Engineer: The target is CutA, a divalent-cation tolerance protein from Roseobacteraceae: MTSLPIIDIWVNCPTVESADTISAALIAQRFVACANRYPAIQSSYRWQGTLEHEEEHPLLLKTRAALAQQAEDAIRALHPYDVPPIIRLNIDGANQDYIDWVYSVTREG

The starting minibinder is: RRAEAEDRGIFPFTFEDEDGEEIVVFFRGFESEAEMRAYFRELEAEGKSLDEIYDEARGFAAITREDLEALLRELRQ

Folding the sequences together gives this model.
């Protein structure tokens, strides 16, 4: 049983620049331990009655669970979308030395 | 959802708190330290509380309430 829960936060960004800026800000603020920017994807969605196809850049952020809301608030503040897709993904577990590292580089929640 | 707001970039500001620890805050929408200082000076001149300023700032800044309080102390110097 671990007493140090961690969480993933997934967010799609419209540009590489926005993803990299959000990553830098959240790491510098110690809201997250790390950021993985994925290659560009093609997203499909309905918007105002029209099927849209757009390129997006997924960003996976990892942090201690207690920071989830603060990290989300920071992402929303810096994200260029009016309604950014910020999704929390629970982590069932990880190796303990990785969890310890996550806690060593993030703020207390 | 498509972006509807103008992207005016991100302005970082770095300072030391009372304990000498470095704090960095990231703002959307400021282009200079002078603009940032003027914004917060105006809110304080209006008599707004820390909580009221925080509620406004968290809409465009990556910041905790504690870091905002430290920032306001820095700006009053």

Where does it sit?

Analyst: Binder Ile10, Val24, Phe26, Arg28 and Ala62 cover target helices around Thr21, Ala25, Gln29 and Leu78. The binder's N-terminal loop reaches target Trp47 and Tyr81, while its Thr64 and Asp67 meet target Arg107. All structures and effects on binding here are computed, not measured.

Engineer: Binder Arg1 grazes target Trp47, Tyr81 and Val83; Phe26 rests on target Ala25, Ala28, Gln29 and Leu78. Would binding be better or worse with valine in place of both?

Analyst: Worse, by prediction. No reliable pose emerges, but valine may be too small to cover the ring's patch.

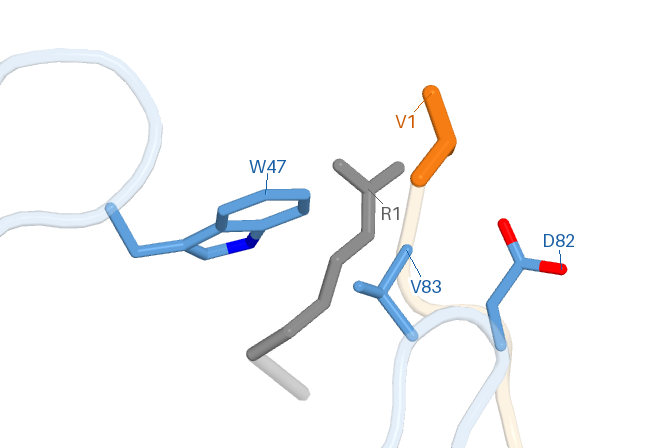
Valine in place of Arg1, overlaid on the earlier pose near target Trp47 and Val83, with the old side chain gray, the new orange and the target blue. In every panel, a dashed line is a polar contact in that particular model; a bond that most other predictions lack is treated as absent in the text.

Engineer: Take alanine in place of Arg2, arginine in place of Ile10 and lysine in place of Thr64. The first touches target Trp47, the second Thr21 and Leu78, and the third Phe31 and Arg107. Is that variant a downgrade?

Analyst: Yes, a predicted downgrade, with uncertain placement. Long, charged side chains may be a poor match for the largely nonpolar contacts at binder positions 10 and 64.

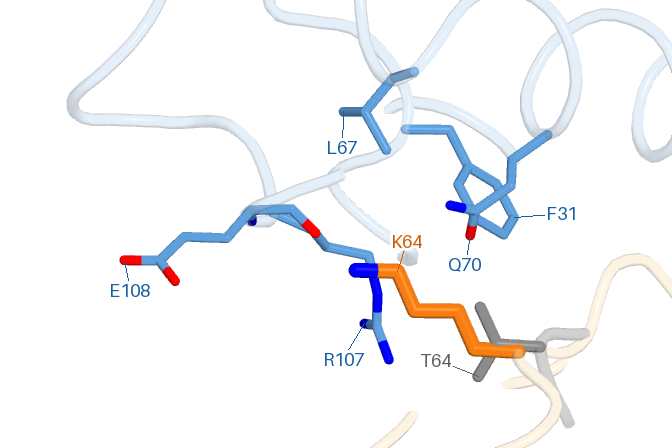
Lysine in place of Thr64, overlaid on the earlier pose near target Phe31 and Arg107.

Engineer: Binder Glu4 sits near the like-charged target Asp82; Val25 grazes target Gln29, and Phe60 target Ala77 and Leu78. How do leucine, proline and tyrosine in their respective places change binding?

Analyst: They erode predicted binding, leaving no dependable pose. Proline lacks a backbone NH and may disturb the binder's second strand.

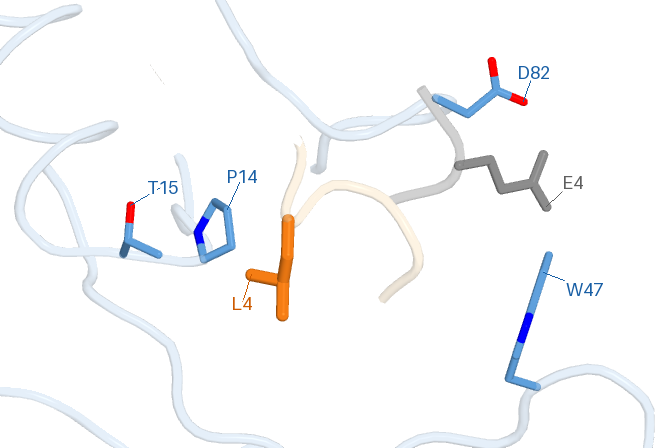
Leucine in place of Glu4, overlaid on the earlier pose near target Trp47 and Asp82.

Engineer: Which way does binding move with arginine in place of Ala5 and aspartate in place of Gly59? The originals only brush target Pro80 and Ala77, respectively.

Analyst: Upward in the prediction, making this the working design. Arg5 hydrogen-bonds to the backbone of target Arg76, Ala77 and His79, and pairs backbones with Pro80. Binder Arg2 gains contacts, including a salt bridge to target Glu56. Carbonyls exposed at a helix end suit arginine, perhaps outweighing repulsion from Arg76. Binder Asp59 makes little contact, but may contribute.

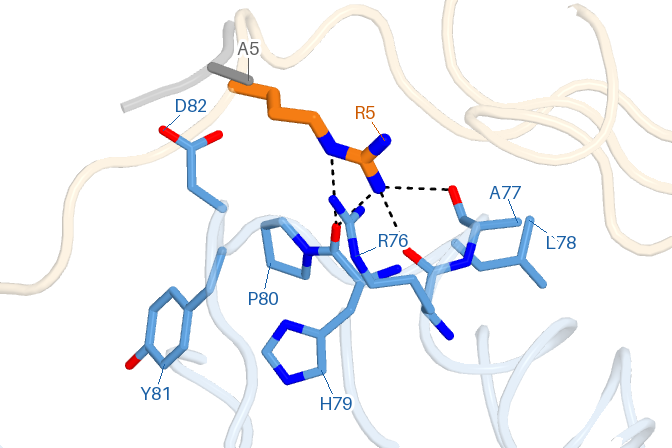
Arginine in place of Ala5, with target Arg76, Ala77, His79 and Pro80.

Engineer: Binder Val24 meets target Ala28 and Gln29, Phe26 lies on the helical patch, and Thr64 touches target Phe31. Would isoleucine, tyrosine and alanine in their respective places disrupt binding?

Analyst: Yes, predicted binding is severely disrupted. Without a trustworthy pose, contacts cannot identify the cause.

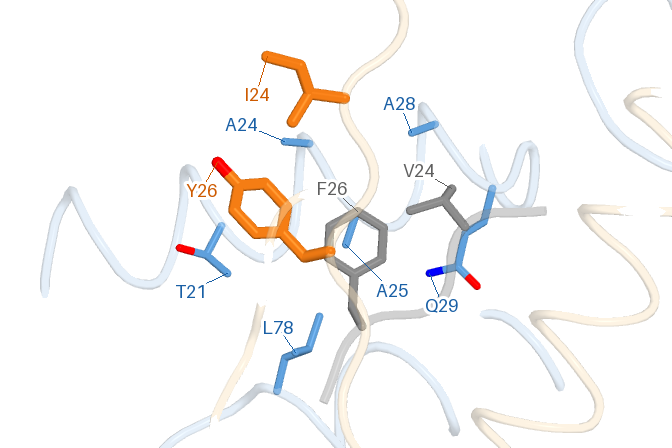
Tyrosine in place of Phe26 and isoleucine in place of Val24, with target Ala25, Ala28 and Gln29.

Engineer: Binder Glu4 now touches target Tyr81, Arg5 holds the target backbone, and Ala62 meets target Gln29, Ala74 and Leu78. Would serine, glutamate and valine in their respective places make the binder better?

Analyst: Probably not; it is predicted to be worse, with no settled pose. Glutamate cannot donate arginine's hydrogen bonds, and valine may crowd the target helix.

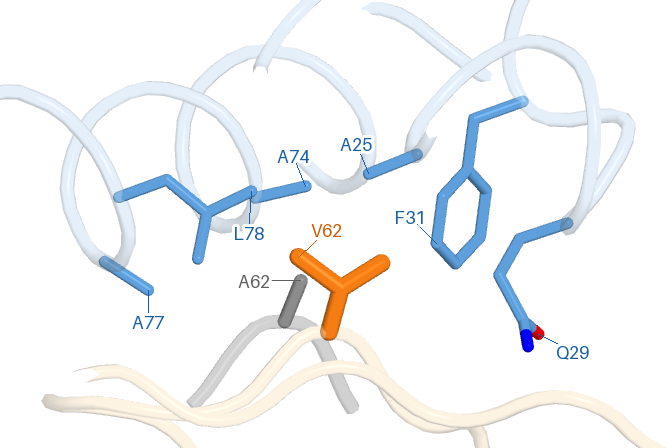
Valine in place of Ala62, with target Gln29, Ala74 and Leu78.

Engineer: Is binding better or worse with just isoleucine in place of Val24, beside target Ala28, and alanine in place of Thr64, against target Phe31?

Analyst: Far worse, as modelled, and the pose is unresolved. The loss therefore does not require tyrosine at binder position 26, though these two substitutions remain unseparated.

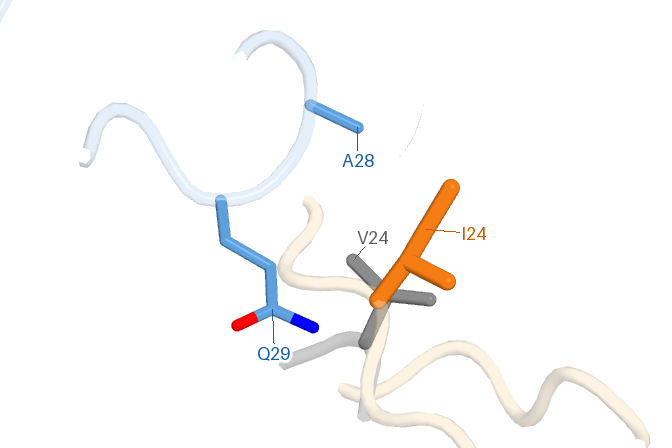
Isoleucine in place of Val24, with target Ala28 and Gln29.

Engineer: Consider lysine in place of Arg58, which skims target Asp73 and Ala77, and alanine in place of both Thr64, on target Phe31, and Asp67, salt-bridged to target Arg107. Should we call this variant a downgrade?

Analyst: No, a large predicted upgrade, and the new working design. Ala64 makes a backbone hydrogen bond to target Gln29 and nestles against Phe31 and Arg107. Binder Glu66 takes over the salt bridge, while Phe26 trades target Ala28 and Gln29 for Thr21 and Ala24. Smaller side chains may let the binder settle better. Since Ala64 is tolerated here, Ile24 becomes the likelier cause of the earlier losses.

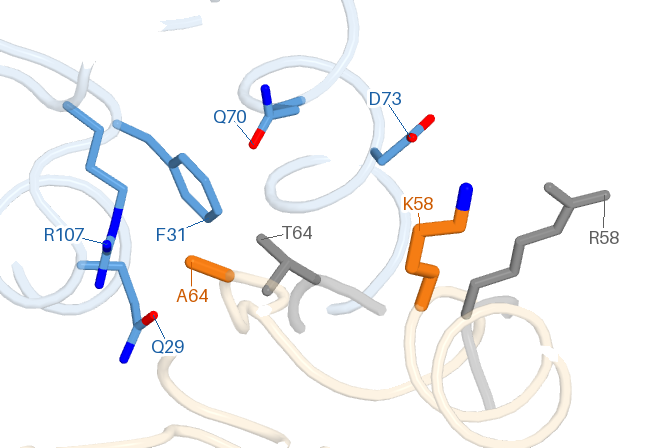
Alanine in place of Thr64 and lysine in place of Arg58, with target Gln29, Phe31, Asp73 and Arg107.

Engineer: Binder Arg5 and Arg28 both hydrogen-bond to the target backbone around Ala77, and Phe26 covers target Thr21, Ala24, Ala25 and Leu78. What happens with glutamine in place of Arg5, tyrosine in place of Phe26 and leucine in place of Arg28?

Analyst: Expected binding erodes sharply. No pose is reliable, but losing both arginines at the helix end is a plausible cause.

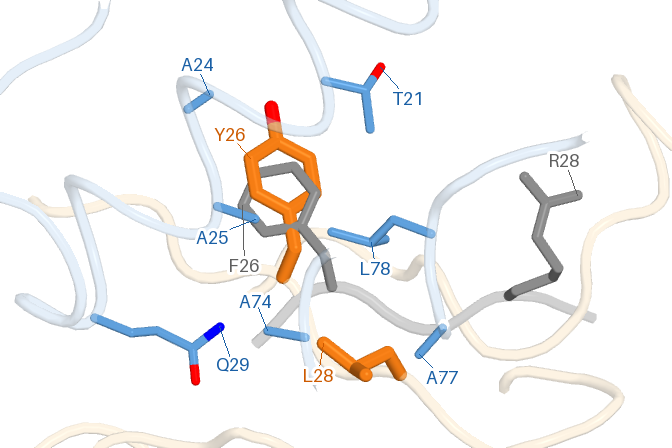
Tyrosine in place of Phe26 and leucine in place of Arg28, with target Thr21, Ala77 and Leu78.

Engineer: Where does binding go with leucine in place of Glu4 and threonine in place of Ile63? Glu4 skims target Pro80 through Asp82, and Ile63 target Gln29 and Phe31.

Analyst: Steeply downward in the prediction, with no clear placement. Such faint original contacts do not explain the drop.

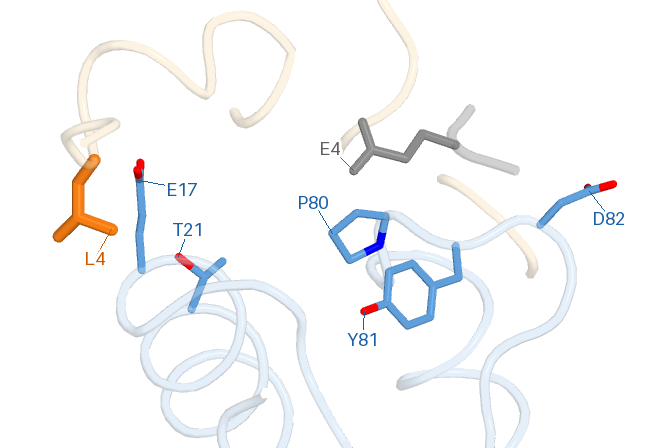
Leucine in place of Glu4, overlaid on the earlier pose near target Pro80, Tyr81 and Asp82.

Engineer: Would glutamate in place of Asp55, serine in place of Ala64 and aspartate in place of Ala67 disrupt binding? Asp55 has no lasting target contact, Ala64 holds target Gln29, Phe31 and Arg107, and Ala67 brushes target Gln29 and Arg107.

Analyst: Yes, predicted binding is weaker. Ser64 adds a hydrogen bond to target Arg107, and Asp67 regains its salt bridge there and bonds to target Gln29, while binder Arg1 loses target Trp47. The added polar bonds may not repay the cost of stripping water from those groups.

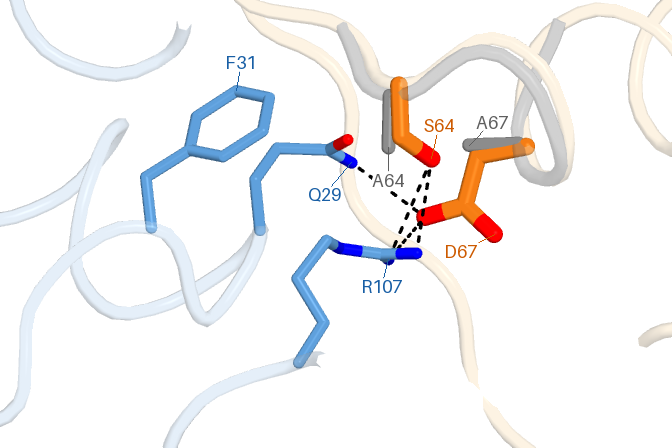
Serine in place of Ala64 and aspartate in place of Ala67, with target Gln29, Phe31 and Arg107.

Engineer: Binder Ala3 pairs backbones with target Asp82, Phe27 grazes target Leu78, and Ala62 sits against target Ala74 and Leu78. Would serine, leucine and glutamate in their respective places improve the binder?

Analyst: Probably not; it looks far worse in the prediction. The pose is uncertain, but glutamate may force bulk and charge into a snug nonpolar spot.

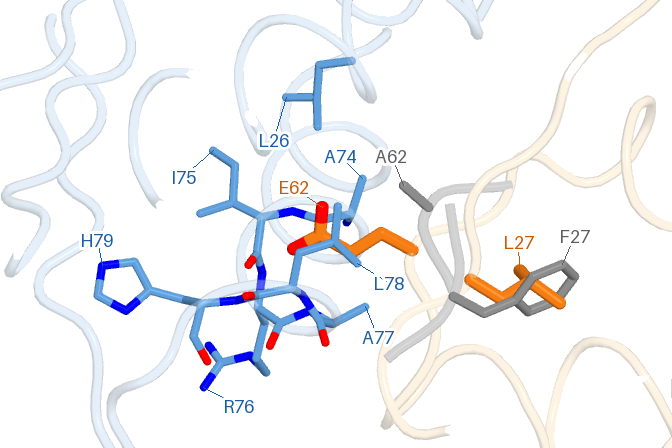
Glutamate in place of Ala62 and leucine in place of Phe27, overlaid on the earlier pose near target Ala74 and Leu78.

Engineer: Is binding better or worse with valine in place of Ala61, methionine in place of Ile63 and glutamate in place of Ala64? Ala61 brushes target Ala77, Ile63 skims target Gln29 and Phe31, and Ala64 holds those two and Arg107.

Analyst: Computed binding is far worse, and no pose is convincing. This binder loop may have little room for larger side chains.

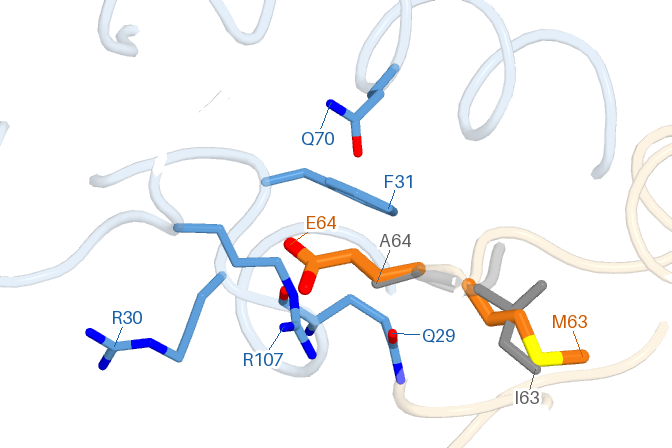
Glutamate in place of Ala64 and methionine in place of Ile63, overlaid on the earlier pose near target Gln29, Phe31 and Arg107.

Engineer: Alanine in place of Arg5 and threonine in place of Ala64 restore two starting residues. Arg5 bonds to the backbone of target Arg76, Ala77 and Pro80, and Ala64 to target Gln29. Is this variant a downgrade from the working design?

Analyst: Yes, a large predicted downgrade. Ala5 keeps no stable contact, and Thr64 still touches target Phe31 and Arg107 but loses the bond to Gln29. This suggests that those hydrogen bonds matter, without showing which substitution costs more.

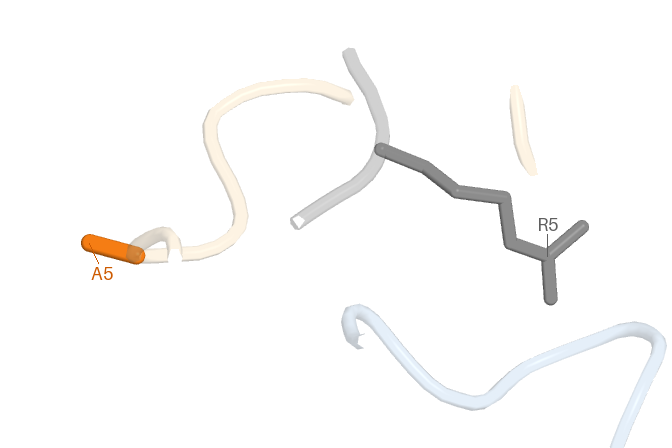
Alanine in place of Arg5, with the earlier binder overlaid on the new pose and no target residue near enough to draw.

Engineer: Binder Ile23 grazes target Gln29, and Ala57 makes no consistent contact. Briefly, how do valine in place of Ile23 and serine in place of Ala57 change binding?

Analyst: They greatly erode modelled binding and leave the placement in doubt. The contacts offer no explanation; the binder's own packing may suffer.

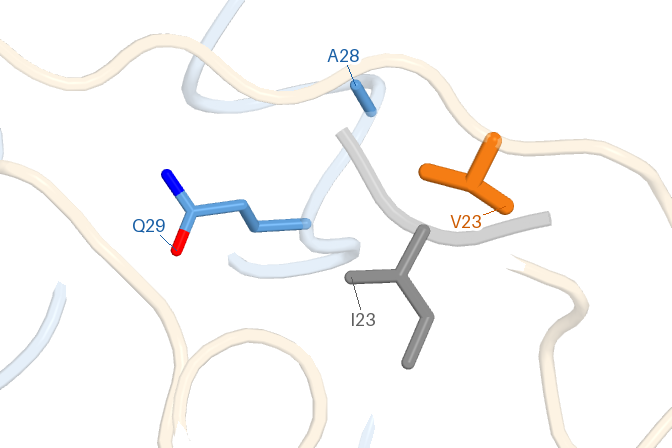
Valine in place of Ile23, with target Ala28 and Gln29.

Engineer: Which direction does binding move with tryptophan in place of Arg5 and glutamate in place of Arg28? Both arginines bond to the target backbone around Ala77.

Analyst: Far downward, by prediction, with no dependable pose. Neither newcomer offers arginine's several hydrogen-bond donors, and negative charge probably sits badly beside the carbonyls at the helix end.

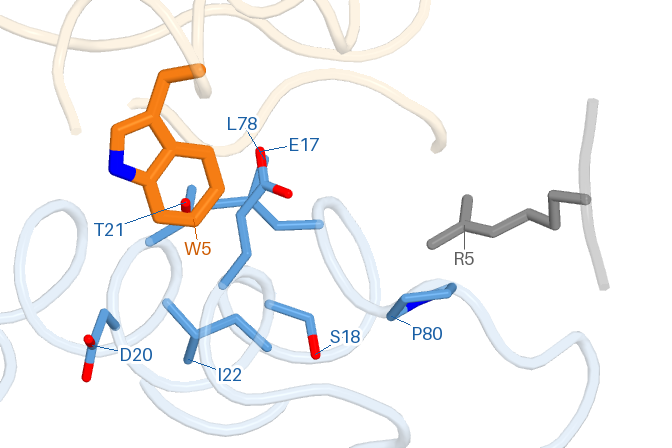
Tryptophan in place of Arg5, overlaid on the earlier pose near target Thr21, Leu78 and Pro80.

Engineer: Would arginine in place of Glu4, alanine in place of Val25 and tyrosine in place of Phe26 disrupt binding? Glu4 skims target Pro80 through Asp82, Val25 brushes target Gln29, and Phe26 covers target Thr21, Ala24, Ala25 and Leu78.

Analyst: No, they enhance predicted binding, and this becomes the working design. Arg4 lies against target Pro80 and Tyr81, Ala25 still only brushes target Gln29, and Tyr26 keeps the ring's contacts except target Leu78. Binder Arg1 gains a hydrogen bond to target Tyr81, and Val24 regains target Ala28. Positive charge may suit the neighbourhood of target Asp82, but no substitution is isolated. Tyrosine is tolerated here, so its companions may explain the earlier losses.

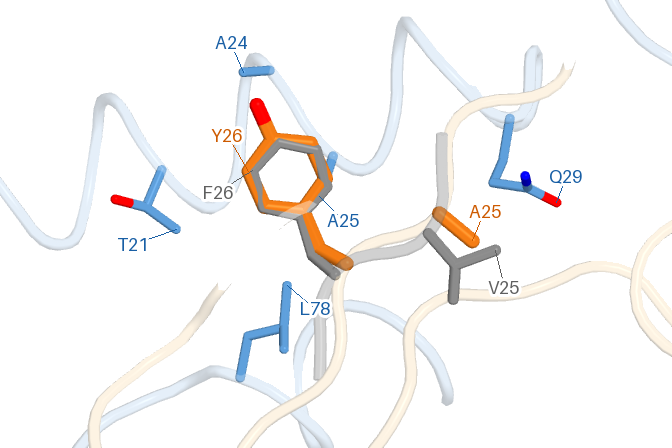
Tyrosine in place of Phe26 and alanine in place of Val25, with target Thr21, Ala24, Ala25 and Gln29.

Engineer: Binder Arg1 now hydrogen-bonds to target Tyr45 and Tyr81 and forms a salt bridge with Glu56. Binder Ala25 and Asp59 graze target Gln29 and Ala77, respectively. Would phenylalanine in place of Arg1, with threonine in place of the other two, make the binder better?

Analyst: Probably not; computed binding is worse. Phe1 rests on target Tyr45 and Trp47 and pairs backbones with Val83, while both threonines stay marginal and binder Tyr26 loses target Thr21. Ring packing may not make up for arginine's polar bonds.

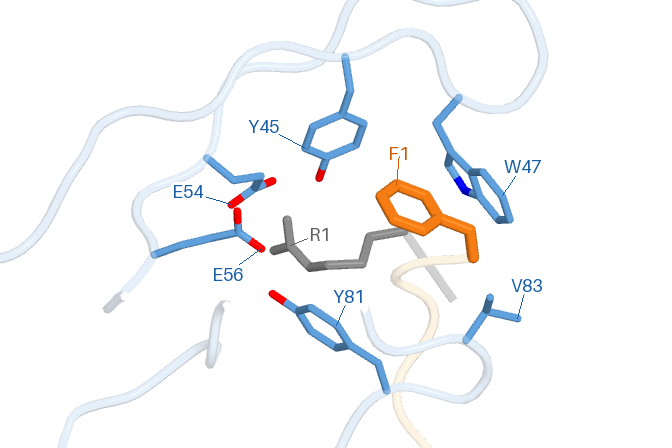
Phenylalanine in place of Arg1, with target Tyr45, Trp47, Glu56 and Tyr81.

Engineer: Which design is best overall?

Analyst: The working design, which carries Arg4, Arg5, Ala25, Tyr26, Lys58, Asp59, Ala64 and Ala67. It has a confidently modelled interface and is predicted to bind far better than the start: RRARREDRGIFPFTFEDEDGEEIVAYFRGFESEAEMRAYFRELEAEGKSLDEIYDEAKDFAAIAREALEALLRELRQ

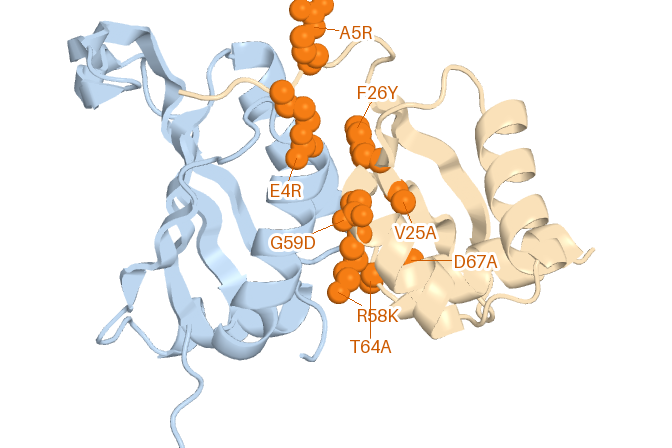
The final complex, with the target pale blue, the binder pale orange and side chains that differ from the start as orange spheres.

Engineer: What does this target want from a binder?

Analyst: The predictions favor an arginine-rich N-terminus, with binder Arg1 bonding to target Tyr45, Glu56 and Tyr81, Arg2 against target Trp47 and Val83, and Arg4 against target Pro80 and Tyr81. They also favor hydrogen-bond donors at the helix end around target Ala77. Binder Arg28 serves there in the final model, and Arg5 does in earlier ones. Every variant replacing Arg5 fares worse, though always with other substitutions present.

Across the target helices, they favor nonpolar packing from binder Ile10 and Val24, an aromatic ring at position 26, and Lys58 beside target Asp73. Alanines suit binder positions 62 and 64, the first against target Ala74 and Leu78, the second bringing its backbone to target Gln29.

The choices to avoid, all inferred from combined substitutions, are bulk or charge at binder positions 62 and 64, acids at 5 and 28, isoleucine at 24 and proline in the second strand. Extra polar bonds around target Arg107 do not necessarily improve predicted binding.